# Side-chain requirements for a minibinder against a NO VEIN C-terminal domain protein

The target is a Protein NO VEIN C-terminal domain-containing protein from Pseudomonadota, and the sequence used here may represent one domain of it. The binding site consists mainly of strands and their adjoining loops, where hydrophobic side chains lie among charged ones.

Target sequence: MFDHECAFLIANDRADLARKIEWTSQEHGDGAGYDIRSYAPDGRERLIEVKATRGGPTTDFFLTRTEREVSLERPDAWRLYRLHDLPKTPGLFQLKPPLEVAVNLSAETWRARF

The binder is an 81-residue miniprotein with three helices.

Starting sequence: DNASFFFAENYSEEDIEEIGTALVVALVKFAGISRKTGRELLQETIREVRRRLKGPMSSKEAQRLLELILERIEEFIRRNQ

Computed backbone of the complex, before any changes:
């Protein structure tokens, strides 16, 4: 038996059905609130945000408003992966919502409107 | 040689693929390669993970696989700069 899953899925136009991995919007930096949409084998979505740093594991990172909102609206699907000490000796950990279990959040930007 | 990836005791195929995906995304952002090239790298990485997986892995086996994937990704980035 070969590794034929790719060929089979392509032939059936559903290569992405269970393992579809999509980069989000490429243009305006208006994030969907995550970098990648993926799917578990059972079809459940995973919305993956990646925060990379050269710094150590406790180096601050920033969330956009949309990232914060999606983490609250889709806590079962949204995951943050923190990669630190890049590139030489990378370490990795995952955060699940609510993020306040693991980090302290401080608002840093205000939008002024008339 | 002290790369460390600390994970649960057993890793499913899904866990390893998701972690491999996160590695690709991080390195693409870090190296500034195009999203087209990043997508190709991601597909290659997932294909390689699926080819090597035989079921749940110990944390030691998973760490070795992820280190190999990291090396592959770095090589790919180097060749496509």
């Amino acid at each position: 038996m070969f590794d034929h899953e790719c060929a089979f899925l392509i032939a059936n136009d559903r290569a992405d059905l269970a393992r579809k991995i999509e980069w989000t919007s490429q243009e305006h930096g208006d994030g969907a609130g995550y970098d990648i949409r993926s799917y578990a084998p059972d079809g459940r979505e995973r919305l993956i945000e990646v925060k990379a740093t050269r710094g150590g594991p406790t180096t601050d990172f920033f969330l956009t408003r949309t990232e914060r909102e999606v983490s609250l609206e889709r806590p079962d699907a949204w995951r943050l992966y923190r990669l630190h000490d890049l590139p030489k000796t990378p370490g990795l950990f995952q955060l699940k919502p609510p993020l306040e279990v693991a980090v302290n959040l401080s608002a840093e930007t205000w939008r002024a409107r008339f | 040689d002290n790369a460390s990836f600390f994970f649960a005791e057993n890793y499913s195929e899904e866990d390893i693929e998701e972690i491999g995906t996160a590695l690709v995304v991080a390195l693409v952002k870090f190296a500034g390669i195009s999203r087209k090239t990043g997508r190709e790298l991601l597909q290659e990485t997932i294909r390689e993970v699926r080819r090597r997986l035989k079921g749940p892995m110990s944390s030691k086996e998973a760490q070795r696989l992820l280190e190999l994937i990291l090396e592959r990704i770095e090589e790919f980035i180097r060749r496509n700069q």

All structures and binding effects described here are computed predictions, not measurements.

In the starting design, helix 1 makes most of the contacts. Its Glu18 and Lys29 form salt bridges with target Arg46 and Asp35, respectively, and the residues between them rest against target Trp23, Ile36, Val50, Tyr81, Leu83 and Leu92. Each design below is made from, and compared with, the best design so far, termed the parent.

## 1. E13S/K29Y

The predicted effect of E13S/K29Y is a large reduction in target engagement. In the parent, binder Glu13 has no stable contact, whereas Lys29 pairs with target Asp35 and hydrogen-bonds to the backbone of target Val50. The variant cannot be placed reliably. Losing the lysine's charge is the likelier cause, although the edits are not separated. The parent is retained.

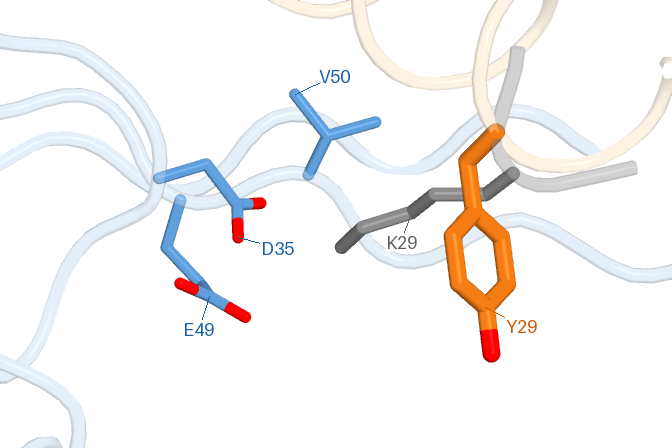
K29Y overlaid on the parent's pose, with the old side chain in gray, the new in orange, and target Asp35, Glu49 and Val50 in blue. These views use one predicted model apiece and draw its polar contacts as dashes; the text counts only contacts that most of the models share.

## 2. V25W/R35S/R50Y

According to the model, V25W/R35S/R50Y probably lowers affinity. Binder Val25 sits among target Trp23, Asp35, Ile36 and Val50. On helix 2, Arg35 contacts target Thr24 and Gln26, and Arg50 meets target Arg19. Tryptophan may be too large for the valine's space, but with several edits and no dependable pose, the cause remains open. None is kept.

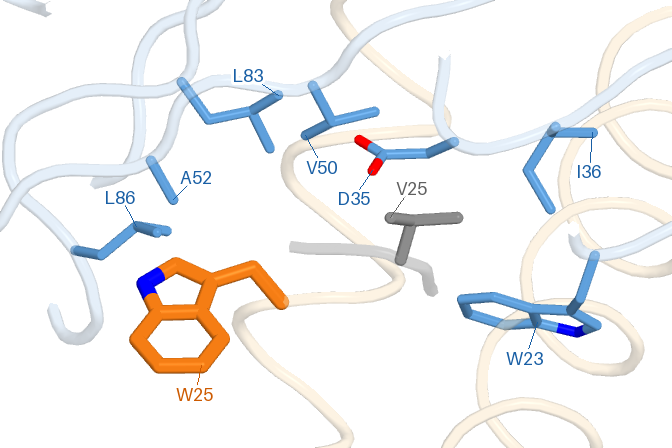
V25W overlaid on the parent's pose, near target Trp23, Asp35, Ile36 and Val50.

## 3. E17R/V25K/L70F

In brief, the prediction for E17R/V25K/L70F is far worse. In the parent, Glu17 only grazes target Arg19, Val25 occupies a largely hydrophobic patch, and Leu70 on helix 3 rests on target Pro90. The variant's placement is uncertain. Burying a lysine at position 25 could be costly even beside target Asp35, though the other edits may contribute. The parent stands.

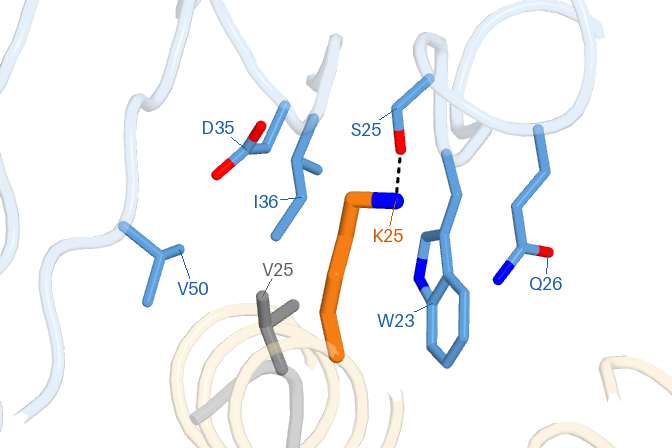
V25K with target Trp23, Asp35, Ile36 and Val50.

## 4. R50D

With R50D, modelled engagement falls relative to the parent. Binder Arg50 lies against target Arg19, so an aspartate might seem the better partner, yet the variant has no well-defined binding mode. The contacts do not settle why; the long arginine side chain may offer packing that aspartate cannot. The edit is dropped.

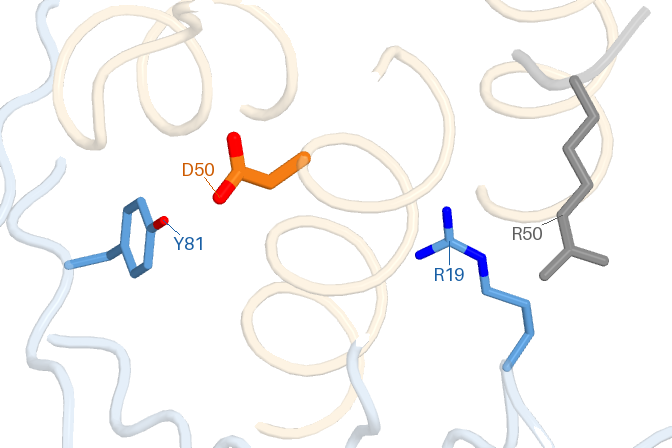
R50D overlaid on the parent's pose, with target Arg19 and Tyr81.

## 5. L23E

The model indicates that L23E probably lowers affinity sharply. Binder Leu23, on helix 1, makes a hydrophobic contact with target Leu83, and no reliable arrangement emerges with glutamate in its place. A carboxylate there would presumably shed water without gaining a charged partner. Leucine stays.

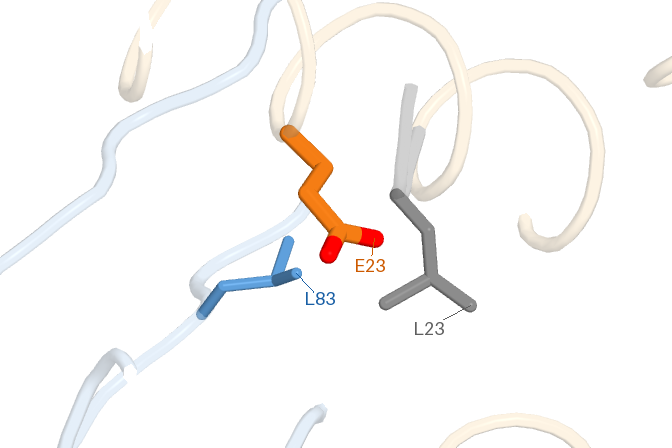
L23E overlaid on the parent's pose, beside target Leu83.

## 6. K29Y/R50W

The computed verdict on K29Y/R50W is much worse. The edits replace the lysine that bonds to target Asp35 and Val50 and the arginine that meets target Arg19, leaving the complex poorly defined. Both designs containing K29Y fare very badly, which implicates the loss of Lys29 without isolating it. The starting design remains the parent.

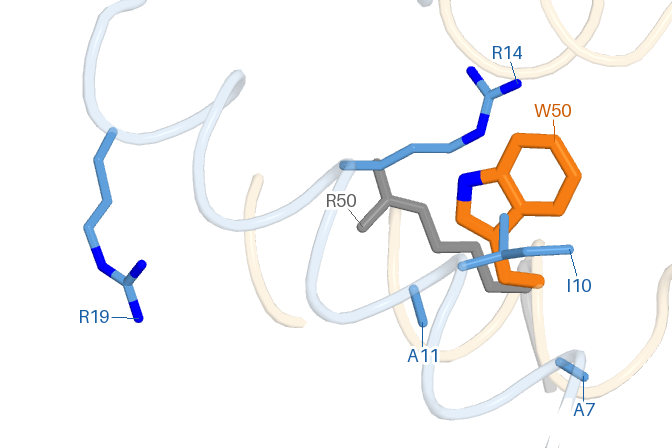
R50W with target Ala7, Ile10, Ala11, Arg14 and Arg19.

## 7. E14Q/V25I/V28F

The predicted effect of E14Q/V25I/V28F is improved engagement, and this design becomes the parent. Where binder Glu14 rests against target Ala40 and Pro41, Gln14 hydrogen-bonds to target Ser38 and the Tyr39 backbone. Ile25 keeps the valine's contacts with target Trp23, Ile36 and Val50, and Phe28, like Val28, meets that tryptophan.

Nearby contacts also adjust: binder Glu18 gains target Ser38, while binder Phe30 gains target Ala52 and Thr53 and leaves Pro87. The new hydrogen bonds and fuller hydrophobic packing may both help, but no single edit can be credited.

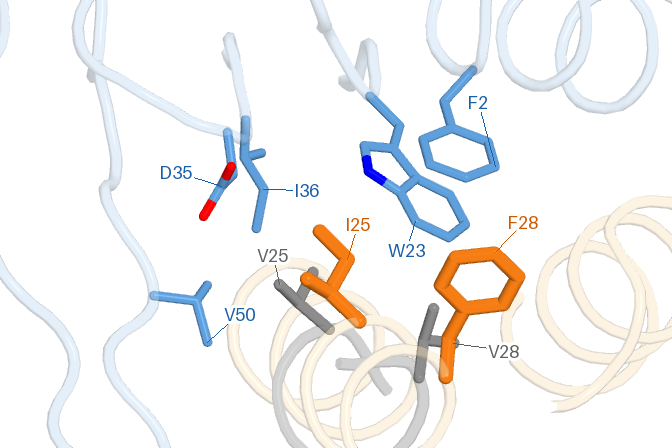
V25I/V28F with target Phe2, Trp23, Asp35, Ile36 and Val50.

## 8. A22K

Per the model, A22K probably weakens binding greatly. In the parent, binder Ala22 points from helix 1 onto target Val50. The lysine variant cannot be positioned with confidence, which suggests that this close approach leaves little room for a long, charged side chain. Alanine is retained.

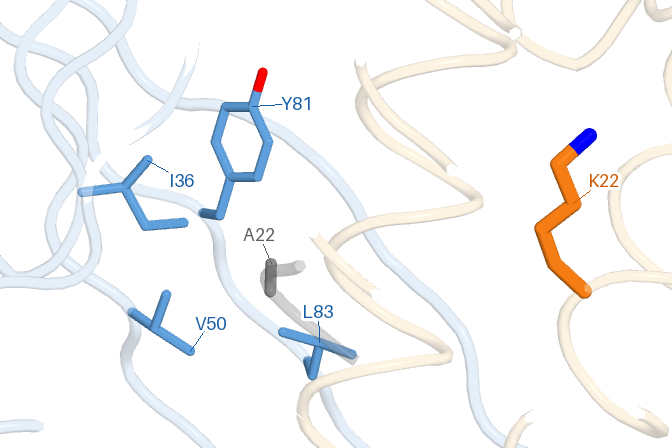
A22K overlaid on the parent's pose, among target Ile36, Val50, Tyr81 and Leu83.

## 9. F30V

In a word, the prediction for F30V is better, and the edit is carried forward. Near the end of helix 1, Val30 preserves the phenylalanine's contacts with target Ala52, Thr53 and Arg54, adds Leu86, and hydrogen-bonds to Arg54 through its own backbone. Binder Lys29 gains a salt bridge to target Glu49, and binder Leu23 reaches target Pro90. The smaller hydrophobic residue may let the helix settle closer.

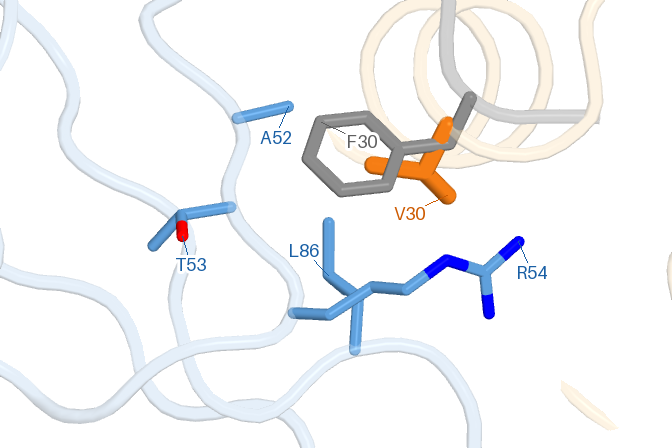
F30V with target Ala52, Thr53, Arg54 and Leu86, the earlier binder overlaid on the new pose.

## 10. E17H

With E17H, computed engagement is greatly reduced. Binder Glu17 only brushes target Arg19 and Ile21, whereas His17 lies against target Glu5 and Ile21. The binder shifts, its Phe7 leaving target Leu92 and Gln94 and its Arg35 leaving target Trp23. The local gain appears to come at the expense of the wider fit, and the edit is discarded.

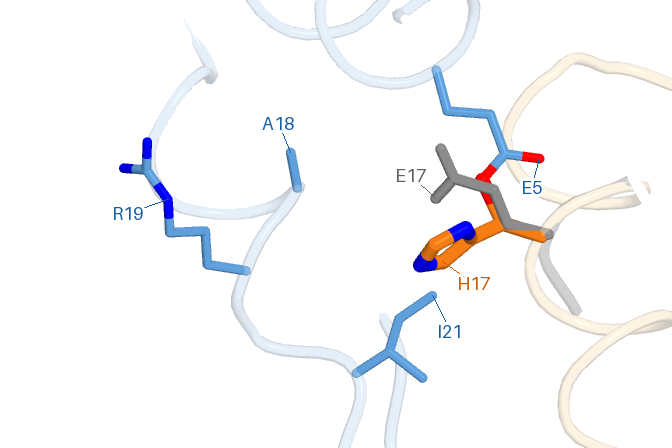
E17H with target Glu5, Ala18, Arg19 and Ile21.

## 11. F5S/I25F/R39K

According to the model, F5S/I25F/R39K probably causes a large loss of affinity. In the parent, loop residue Phe5 skims target Leu92, Ile25 fits against target Trp23, Ile36 and Val50, and Arg39 forms a salt bridge with target Glu27. The variant has no trustworthy pose. An aromatic ring may crowd position 25, as suspected in design 2, but the accompanying edits again prevent attribution. The parent is unchanged.

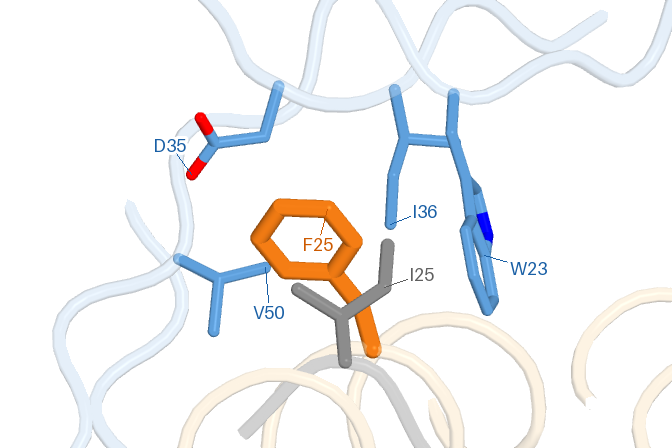
I25F with target Trp23, Asp35, Ile36 and Val50.

## 12. N2H/R35K/Q43E

Put simply, N2H/R35K/Q43E is predicted to be worse. Binder Asn2 hardly reaches target Thr89, while His2 engages target Lys96, Pro97, Pro98 and Val101 in a shifted pose. Lys35 loses the arginine's contacts with target Trp23, Ser25 and Gln26, and position 43 has no steady partner in either design. Binder Phe7 and Leu23 also lose packing, so the new contacts may not repay those displaced. The edits are not kept.

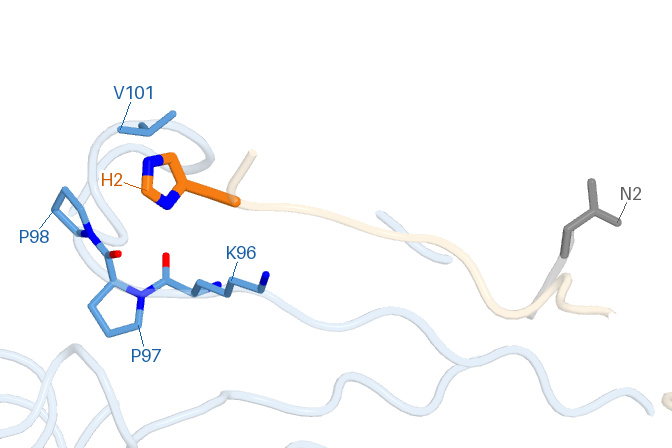
N2H with target Lys96, Pro97, Pro98 and Val101, the earlier binder overlaid on the new pose.

## 13. V30E

The modelled effect of V30E is a steep drop in engagement. Binder Glu30 forms a salt bridge with target Arg54 and still touches Leu86, but lacks the valine's backbone hydrogen bond and its packing against target Ala52 and Thr53. Binder Phe7 also loses target Leu92. A compact hydrophobic fit seems to matter more here than charge pairing, and valine stays.

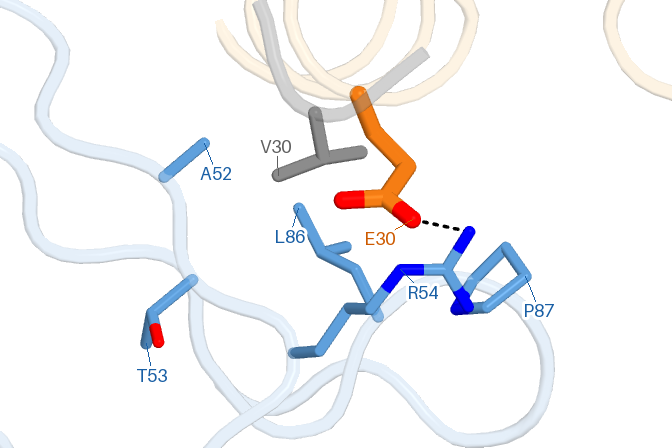
V30E with target Ala52, Thr53, Arg54, Leu86 and Pro87.

## 14. S4R/L53A

Per the model, S4R/L53A probably raises affinity, and both edits pass into the parent. In the binder's N-terminal loop, Ser4 makes backbone hydrogen bonds with target Pro90 and Leu92, and Arg4 remains bonded to both backbones. Loop position 53 has no stable target contact before or after. Binder Arg50 gains target Leu17, while binder Arg35 loses target Trp23. These small changes do not clearly explain the gain or assign it to either edit.

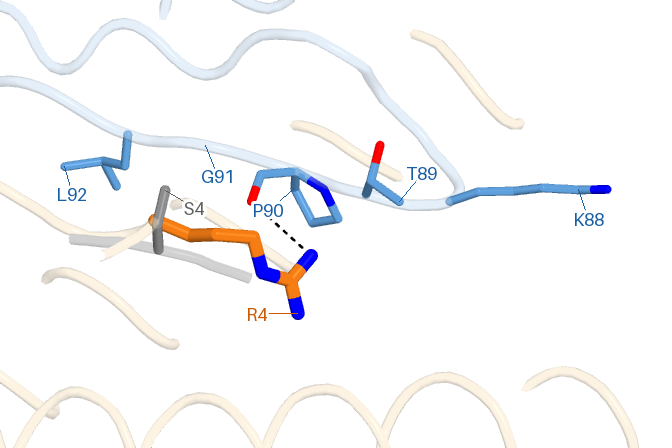
S4R with target Lys88, Thr89, Pro90, Gly91 and Leu92.

## 15. T21I

In a word, the computed result for T21I is worse. On helix 1, threonine and isoleucine both contact target Ile21 and Ile36. Elsewhere, binder Leu27 gains target Leu86 and binder Arg50 loses target Leu17. Although isoleucine matches its neighbours chemically, its extra bulk may disturb the seating of the helix. The edit is dropped.

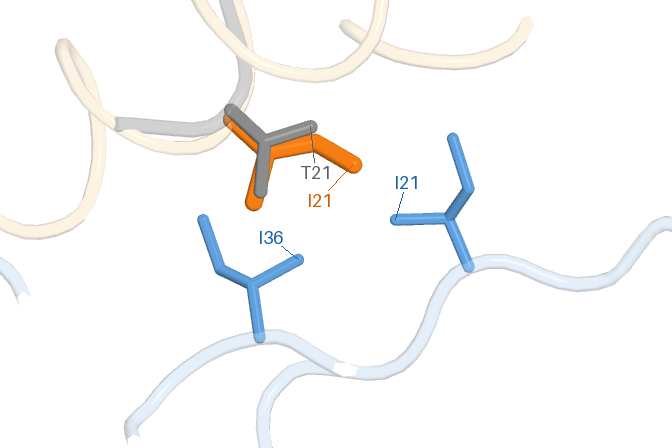
Binder edit T21I with target Ile21 and Ile36.

## 16. T21A

With T21A, predicted engagement improves, and this design becomes the parent. Binder Ala21 makes only light contact with target Ile21 and Ile36, against which the threonine rests. However, binder Phe7 and Ala22 now reach target Tyr81, and binder Arg39 meets target Trp23. Together with design 15, this suggests that a small residue here lets the surrounding interface close more fully.

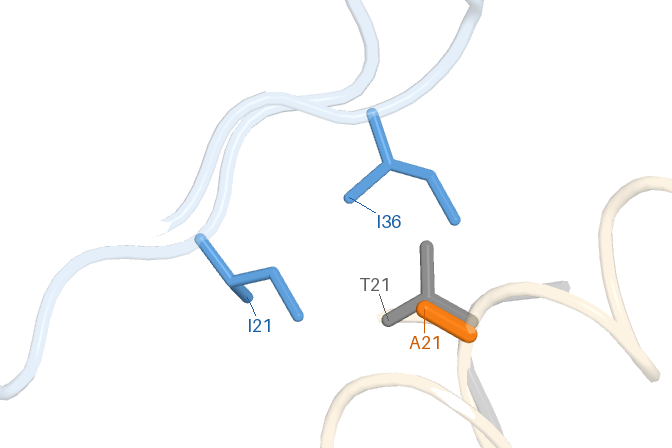
Binder edit T21A with target Ile21 and Ile36.

## 17. A31G

The model indicates that A31G probably leaves affinity about the same. At the end of helix 1, alanine and glycine alike make only marginal contact with target Arg54. Binder Val30 regains packing against target Thr53 and Arg54, without evident net benefit. The methyl group seems to matter little, and the parent keeps Ala31.

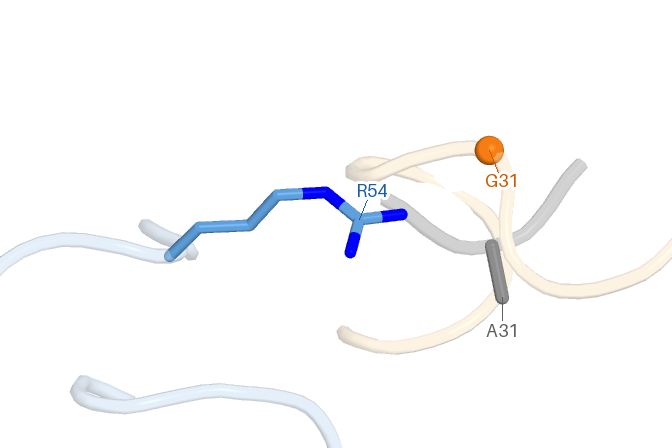
A31G beside target Arg54.

## 18. F6K

Summed up, the prediction for F6K is worse. Binder Phe6, in the N-terminal loop, shares a backbone hydrogen bond with target Leu92, whereas Lys6 scarcely contacts that residue. Binder Arg39 also loses target Trp23. Because the lost bond involves only main-chain atoms, phenylalanine may act indirectly by holding the loop in a suitable shape. It is retained.

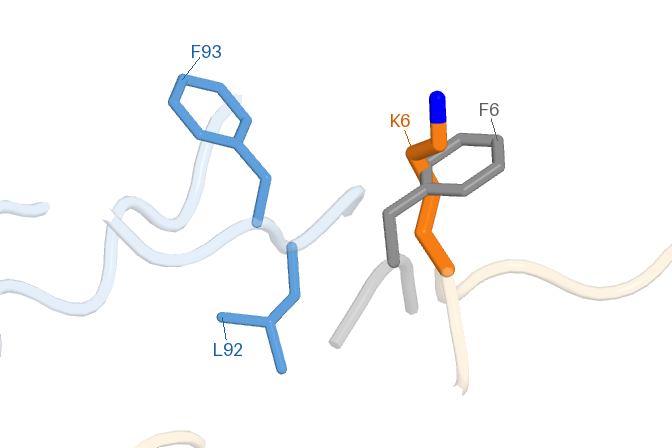
F6K with target Leu92 and Phe93.

## 19. E18I/R39H

The expected effect of E18I/R39H is reduced engagement. Binder Glu18 hydrogen-bonds to target Ser38 and Tyr81, pairs with Arg46 and lies against Ile48; Ile18 keeps only the packing against Ser38 and Tyr81. On helix 2, His39 touches target Leu9 in place of Trp23. Loss of the glutamate's polar network is a plausible cause, though it is not isolated. Neither edit is kept.

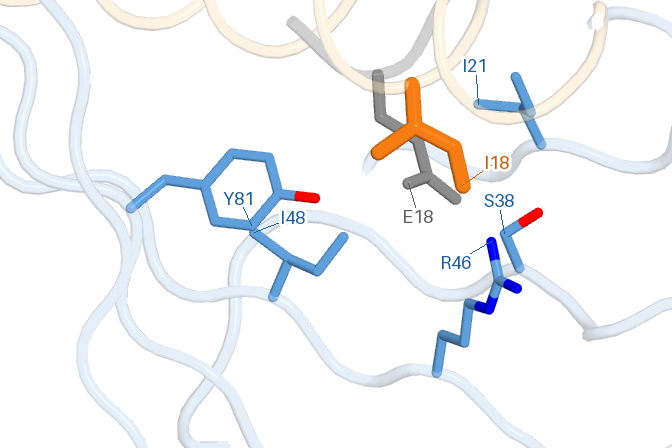
E18I with target Ile21, Ser38, Arg46, Ile48 and Tyr81.

## The resulting design and the target's preferences

The best design overall is design 16, which carries S4R/E14Q/T21A/V25I/V28F/F30V/L53A. It is predicted to bind far better than the starting design, and its interface is modelled with confidence.

Final sequence: DNARFFFAENYSEQDIEEIGAALVIALFKVAGISRKTGRELLQETIREVRRRAKGPMSSKEAQRLLELILERIEEFIRRNQ

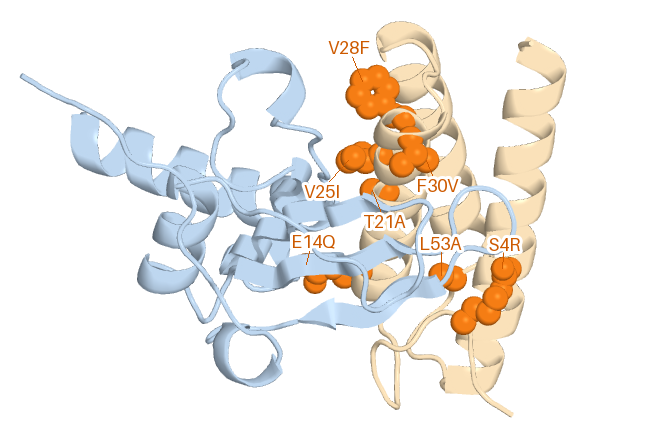
The final complex, with the target in pale blue, the binder in pale orange, and side chains that differ from the start as orange spheres.

The predictions favor an interface carried by helix 1, with a hydrophobic centre of closely matched size. Alanine suits binder positions 21 and 22, leucine suits position 23 against target Leu83, and valine suits position 30 better than phenylalanine or glutamate. Binder Ile25 and Phe28 cover target Trp23, although their support comes only from a joint edit with Gln14.

On either side of this centre, the favored designs keep polar anchors. Binder Gln14 and Glu18 supply hydrogen bonds around target Ser38, with the glutamate also pairing with target Arg46, while binder Lys29 offers a positive charge to target Asp35 and Glu49. Beyond the helix, binder Arg4 and Phe6 bond to the backbone of target Leu92, binder Phe7 adds aromatic packing, and arginine is preferred to aspartate at binder position 50.

The predictions disfavor the charged replacements tried at binder positions 6, 22, 23 and 30, added bulk at 21, and histidine at 17. Less certainly, because the edits come in combination, they disfavor aromatic residues or lysine at 25 and the removal of Glu18 or Lys29. Overall, they favor preserving the close fit of helix 1 and the N-terminal loop over adding a local contact that disturbs it.